# Binder design against the DUF7480 domain-containing protein from Kosakonia

Target, the DUF7480 domain-containing protein from Kosakonia: MKKMVLVGLSVLSLAACHQNPQPPQLRAKAVANADNVCVLVQPEGDEKVAIVKIAEVGDPQNALEKYDINDTAASSDTCMPTYGYKFEKGHSYNFTVYLDSDEKREKAIIPSSRIFSVGFAVRDNNGNTEIFSDN

Starting binder, a 65-residue minibinder: SRREEYERQIAILKQLLDGDVEFQNQLGKFKEKYPPGEYTDEQYEQFLKKILEEMIEYYEKALQQ

Predicted structure:
């Protein structure tokens, strides 16, 4: 009687291979600025830069994290700070920026932060820095 | 003080993560930012929880400065 019940249980065990959900992240833009990397974001309202995270793809020891950044304001035409992080030609990086709003925090609006990210590769083009990003 | 504000924010966020009534209110407001039907209710919940956990880490790291 009803061997299909046992088969159904086996199929349910396969469904247990679910992924952890990832928060939606907004896209930053990475461009070359002379021999430097410039990361741009799209601020709203009174947002300021609160956190910068930079990491090399495939080399987690080559990372920088800066917290509690007290910039006056974020601007869509100003490069995100890099704090002296060195971007090397032939290497790839992930760059993450948190923008935080004092107005949202004072009004108890949660979350008060938005997260921007971009992955990119730095390449040499005849002595010039070239940025190749997946956005 | 900044330390007292950060400690207060951490306490608020940890209380929200315990799944109280205010978490459900914040989840409702959070979901309004997205097109209907893009994610399941469970996915929205996990998105918000992840964001709150990252905010706690932010404040905890800032207290270490």

Every structure and every change in binding described here was computed, not measured.

## 1. Y to R at position 39

This mutant was predicted to bind more weakly than the starting design, which stayed the parent. Binder Y39 sits in the loop before helix 3, where it made only slight contact with target P24. The model could not place R39 reliably, so its new contacts are unknown. One possible reason is that a charged side chain gains little beside a nonpolar proline.

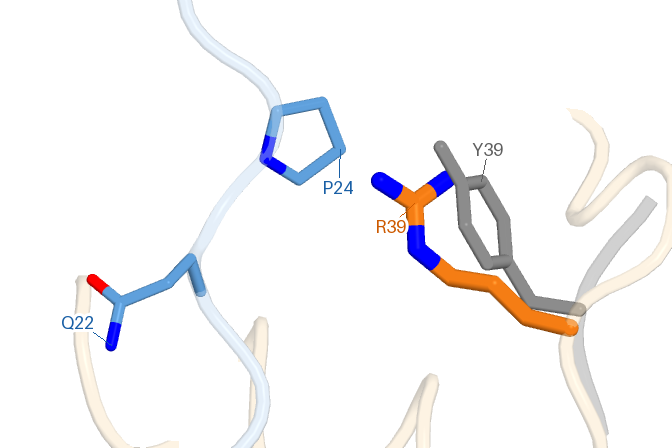
Y to R at position 39, with the mutant laid onto the parent's pose: old side chain gray, new one orange, and target residues Q22 and P24 blue. Here and below, any dashes link polar atoms that lie close in one sampled model; the text goes by what most predictions agree on, which may be fewer bonds.

## 2. R to N at position 2 and Q to M at position 26

With both substitutions, the mutant was predicted to bind more weakly, and the parent was kept. R2, on helix 1, had no lasting contact with the target, while Q26, on helix 2, lay against target I110. Neither new side chain was placed with confidence. M26 is nonpolar and might have been expected to suit an isoleucine, so the contacts do not explain the result, nor do they show which substitution was responsible.

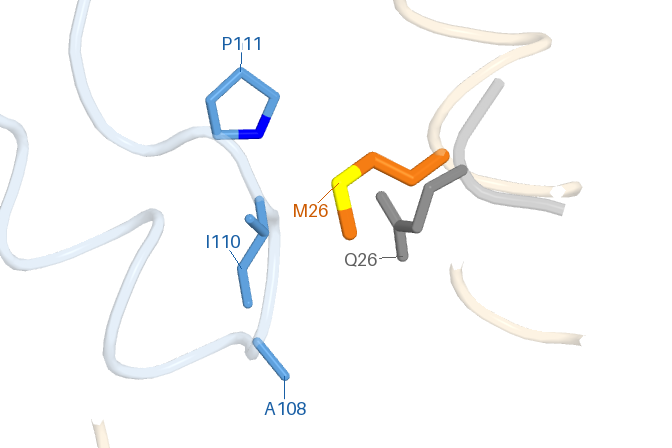
Q to M at position 26, near target residues A108, I110 and P111.

## 3. F to R at position 47

Predicted binding was weaker for this mutant, so the parent did not change. F47, on helix 3, rested on a run of target residues, P21, Q22, P23 and P24. No dependable position emerged for R47. The likely reason is polarity: an aromatic ring suits a proline-rich surface, whereas a charged side chain would give up much of that nonpolar contact.

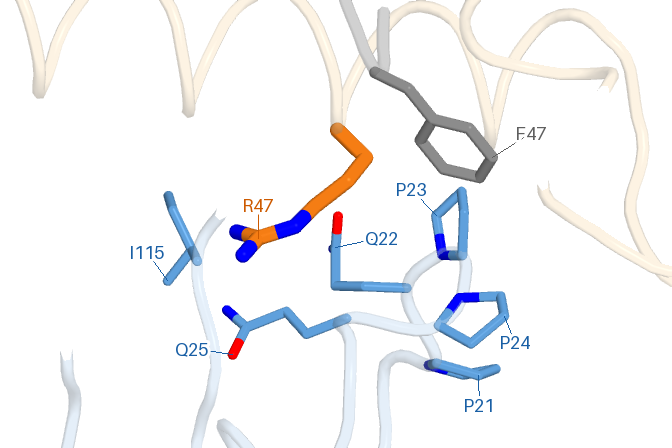
F to R at position 47, with target residues P21, Q22, P23, P24, Q25 and I115.

## 4. Y to W at position 39

This mutant was predicted to bind about as well as the parent, which was retained. In place of Y39's slight touch on target P24, W39 lay against target N20, and the whole pose shifted. Binder I12 gained contact with I110, and K33 formed a salt bridge with E44 but also came near the like-charged K104. In exchange, L16 lost I110, Y34 lost P24 and F47 lost Q22. These gains and losses may roughly have cancelled.

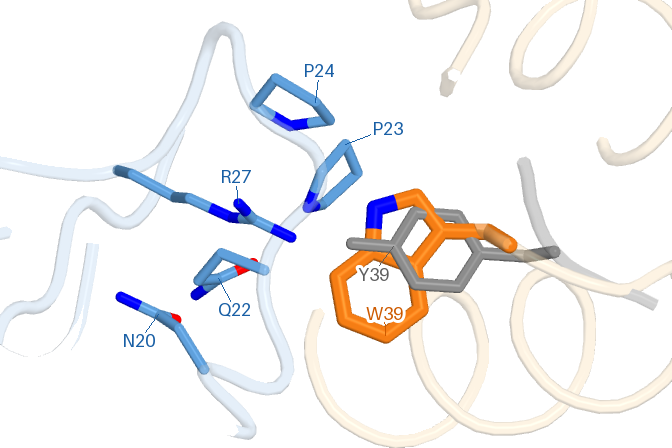
Y to W at position 39, with the old binder laid onto the new pose, near target residues N20, Q22, P23, P24 and R27.

## 5. K to E at position 50 and I to L at position 51

The mutant carrying this pair was predicted to bind more weakly, leaving the parent in place. Both positions are on helix 3. K50 lay along target P23, and I51 touched P23 and P111. The model was unsure where either replacement would sit. Position 50 had its charge reversed, while I to L only reshaped a nonpolar side chain, but the pair cannot show which mattered.

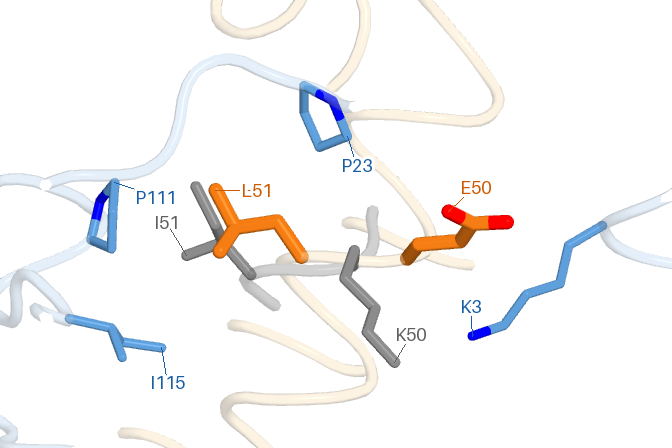
K to E at position 50 and I to L at position 51, with target residues K3, P23, P111 and I115.

## 6. I to E at position 12 and P to L at position 35

Together these substitutions gave a mutant predicted to bind more weakly, and the parent carried on. I12, on helix 1, just reached target I110; P35, in the loop after helix 2, had no steady contact. Neither E12 nor L35 settled into a trustworthy position. A charge facing I110 is a plausible cause, since it would replace a nonpolar match, but the effect of L35 was not separated.

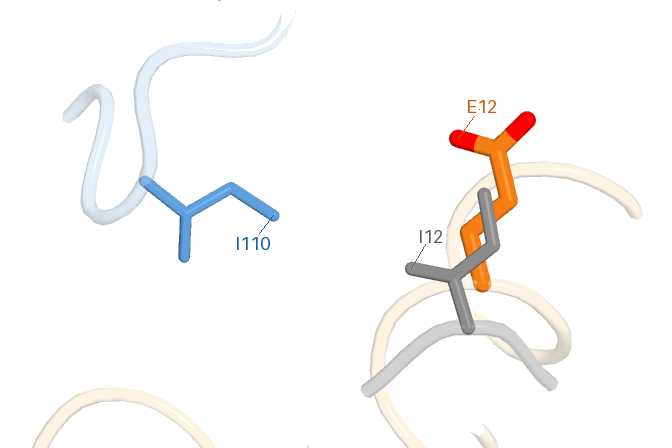
I to E at position 12, near target residue I110.

## 7. M to Y at position 55

Here too the mutant was predicted to bind more weakly than the parent, which stayed. M55, on helix 3, lay against target P111. Y55 had no reliable modelled position. Tyrosine is bulkier and more rigid than methionine, so it may have fitted poorly, although the contacts cannot confirm this.

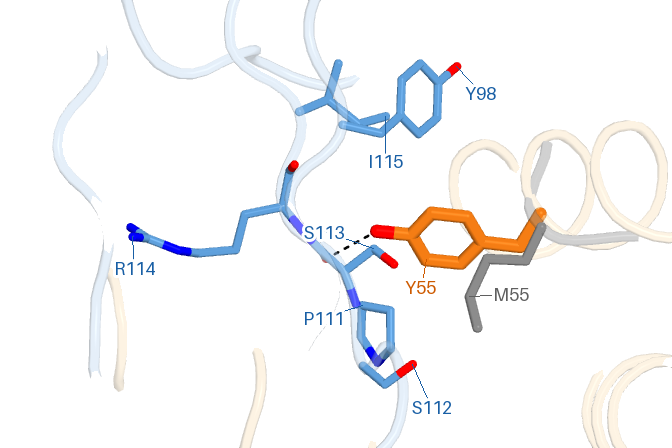
M to Y at position 55, with target residues Y98, P111, S112, S113, R114 and I115.

## 8. F to M at position 30 and E to I at position 54

Weaker binding was predicted for this double mutant, and the parent was unchanged. F30, on helix 2, only grazed target P111. E54, on helix 3, both hydrogen-bonded to target Y98 and lay against it. Neither new side chain could be located confidently. Isoleucine's side chain cannot hydrogen-bond, so losing the bond to Y98 may have contributed, but F30 had changed as well.

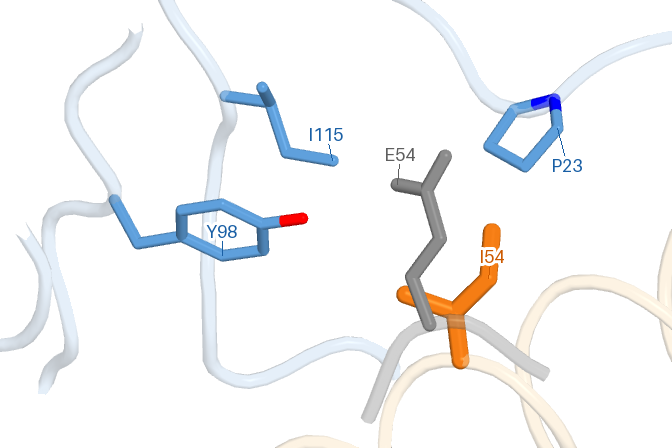
E to I at position 54, near target residues P23, Y98 and I115.

## 9. K to R at position 33

This mutant was predicted to bind more tightly and became the new parent. K33, at the end of helix 2, had made only marginal contact with target P111. R33 hydrogen-bonded to the backbone of P111, and binder L48 now rested on the same proline. Two contacts disappeared, F47 with P21 and K50 with P23. The added hydrogen bond is a reasonable explanation, with the charge unchanged.

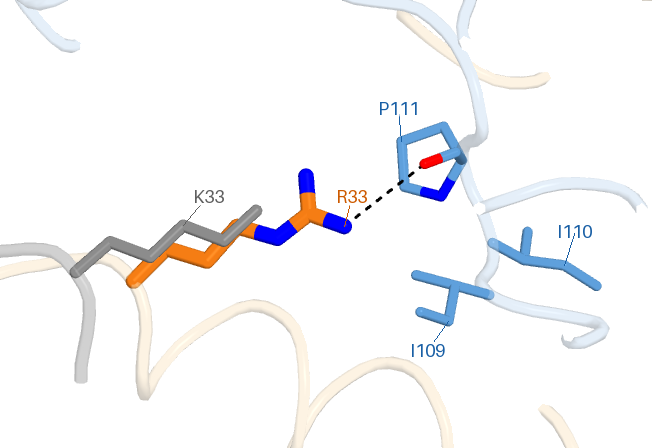
K to R at position 33, with target residues I109, I110 and P111.

## 10. L to Y at position 48

Against the new parent, this mutant was predicted to bind more weakly and was not carried forward. L48, on helix 3, rested on target P111. Y48 kept that contact, added I110 and hydrogen-bonded to I110's backbone. As the pose shifted, Q26 hydrogen-bonded to the backbones of A108 and I110, and F47 regained P21, but E54 lost its packing against Y98. With more contacts gained than lost, the contact list does not account for the outcome.

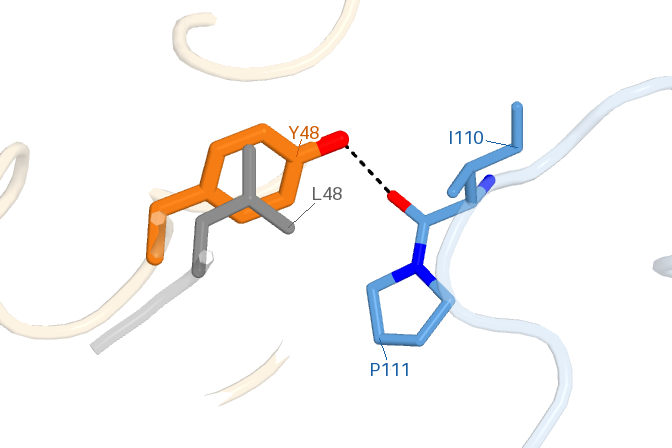
L to Y at position 48, near target residues I110 and P111.

## 11. Y to K at position 6

The mutant was predicted to bind more weakly, so the parent held. Y6, on helix 1, had touched target D68 in the starting design but had no steady contact in this parent. K6 was not placed reliably. A lysine might have been expected to pair with the acidic D68, yet no such contact could be established, and the cause remains unclear.

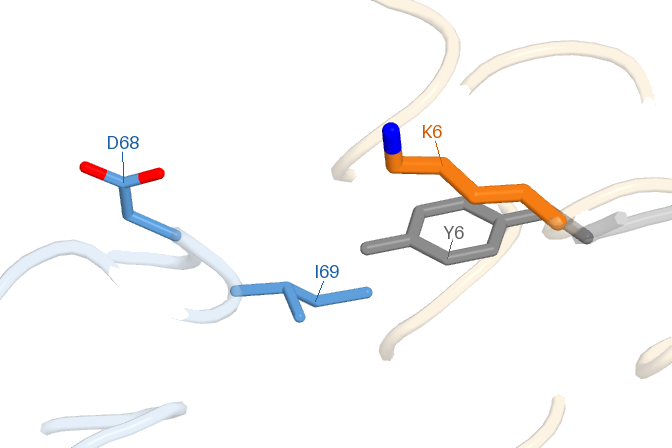
Y to K at position 6, with target residues D68 and I69.

## 12. K to E at position 50

Tested alone on this parent, the substitution was predicted to weaken binding, and the parent remained. K50, on helix 3, no longer had a steady contact with the target, and the model gave no firm position for E50. The charge reversal may be unfavorable here, but with no contact to lose, the interface offers little explanation.

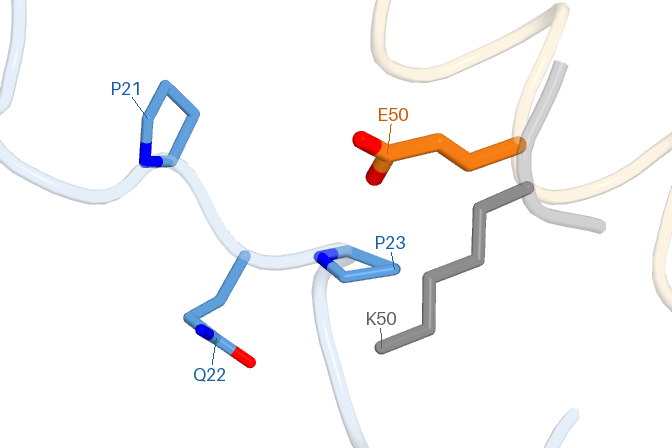
K to E at position 50, near target residues P21, Q22 and P23.

## 13. R to E at position 33 and L to F at position 48

This pair gave a mutant predicted to bind more weakly, and the parent was kept. E33 had no steady contact, so R33's hydrogen bond to the backbone of P111 was gone. F48 moved from target P111 to I110, the pose shifted, and E54 lost its packing against Y98. The missing hydrogen bond probably hurt, though the two substitutions were not tested separately.

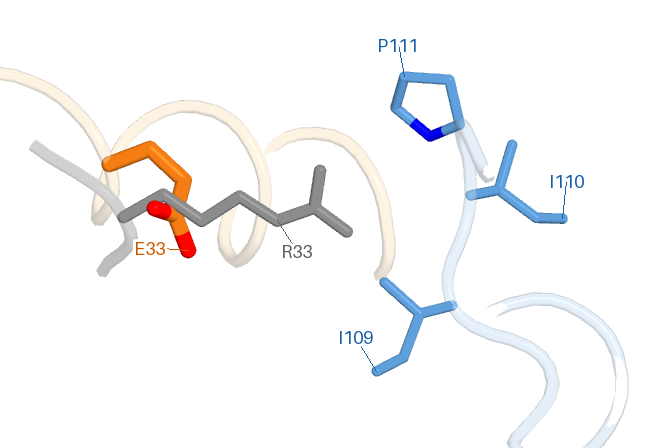
R to E at position 33, with target residues I109, I110 and P111.

## 14. L to F at position 48 and K to W at position 61

The mutant with both substitutions was predicted to bind much more tightly and became the parent. On helix 3, F48 covered both I110 and P111, where L48 had reached only P111. Near the end of that helix, K61 had touched target Y67; W61 spread over Y67, D68 and I69. Y6 also gained contact with R105, and Y58 with D68. Broader aromatic contact may explain the gain, but its shares cannot be divided between the two.

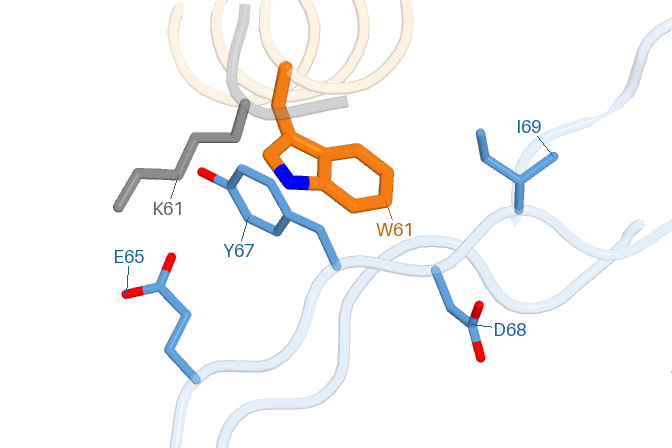
K to W at position 61, near target residues E65, Y67, D68 and I69.

## 15. Y to E at position 39

This mutant was predicted to bind more tightly and replaced the parent. Y39 had lain against target P24. E39 instead contacted P21, Q22 and P23 and hydrogen-bonded to Q22's backbone. R2 formed a salt bridge with D102, though close to the like-charged R105, and I12 gained I110. L16 and F48 lost I110, and F47 lost P24. The new hydrogen bond may have helped, but polarity alone is not enough, since R39 had fared worse on the starting design.

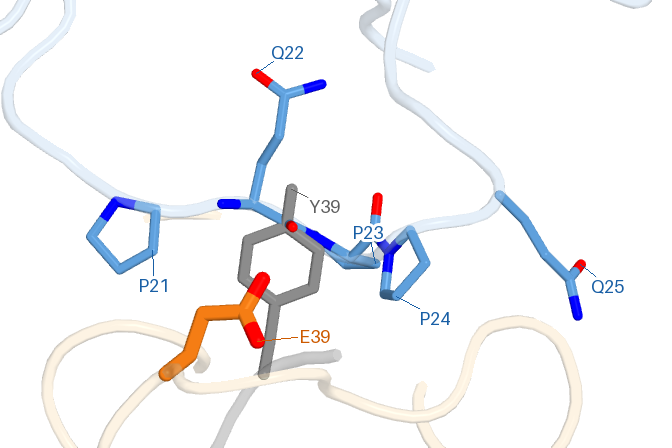
Y to E at position 39, with target residues P21, Q22, P23, P24 and Q25.

## 16. M to Y at position 55 and Y to W at position 58

Predicted binding was much weaker with this pair, and the parent stayed. M55 now touched target Y98, D100 and S113. Y58, one turn along helix 3, lay against A50, I51, Y67 and D68 and hydrogen-bonded to D68's backbone. Neither replacement had a dependable position. The bulkier side chains may not have fitted these well-used sites, though the pair leaves their separate effects unknown.

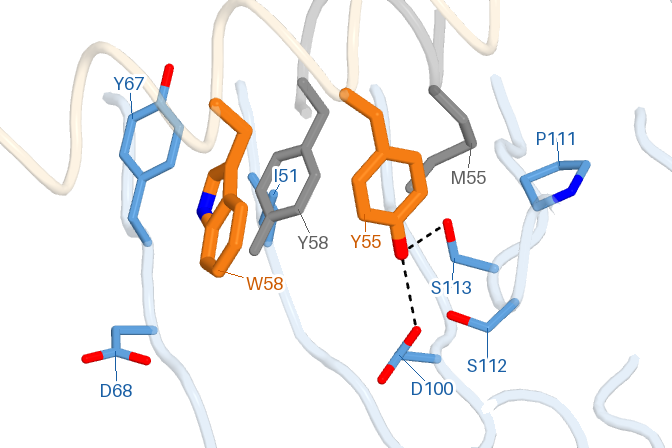
M to Y at position 55 and Y to W at position 58, near target residues I51, Y67, D68, D100, P111, S112 and S113.

## 17. L to V at position 16

This mutant was predicted to bind about as well as the parent, which was kept. L16, on helix 1, made only slight contact with target I110, and so did V16. Binder E57 gained contact with Y67. Both side chains are nonpolar, and so small a contact probably left little to change.

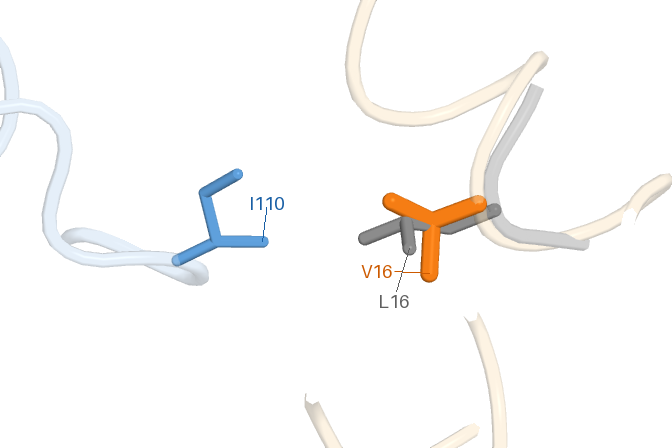
L to V at position 16, with target residue I110.

## The final design and what this target wants

The best design was the mutant from trial 15, predicted to bind much more tightly than the start. It carries R33, E39, F48 and W61.

Final binder: SRREEYERQIAILKQLLDGDVEFQNQLGKFKERYPPGEETDEQYEQFFKKILEEMIEYYEWALQQ

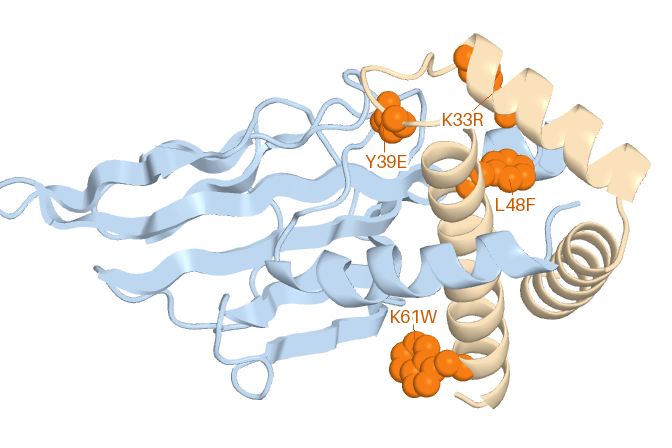
The whole final complex, with the target pale blue, the binder pale orange, and the side chains that differ from the start shown as orange spheres.

The predictions favor a binder whose helix 3 lays nonpolar and aromatic side chains over the target. F47 covers Q22, P23, L26 and I115, and R failed there. F48 rests on P111; F entered with W61, so its own value is unproven, while Y at 48 did worse. W61 covers Y67 and I69, with the same shared credit. M55 and Y58 are best left alone: Y at 55 failed alone and in a pair, while W at 58 was tried only in that pair.

Polar side chains are favored where they find a partner. R33 hydrogen-bonds to the target's backbone near I110 and P111, and did better than K; E there was worse, though tested alongside F48. At 39, E was favored, W made no real difference and R was worse. E54 forms a salt bridge with K53 and touches Y98, so it seems worth keeping, although I was tried there only in a pair.

On helix 1, E5 forms a salt bridge with R105, and Y6 packs against that same residue; K at 6 was unfavorable. I12 meets I110, where a nonpolar side chain looks sensible, while position 16 tolerated either L or V.

What the predictions advise against is charge on the nonpolar proline and isoleucine surface without a partner, extra bulk at 55, and E at 50, which did worse both alone and in a pair, for reasons the contacts leave open.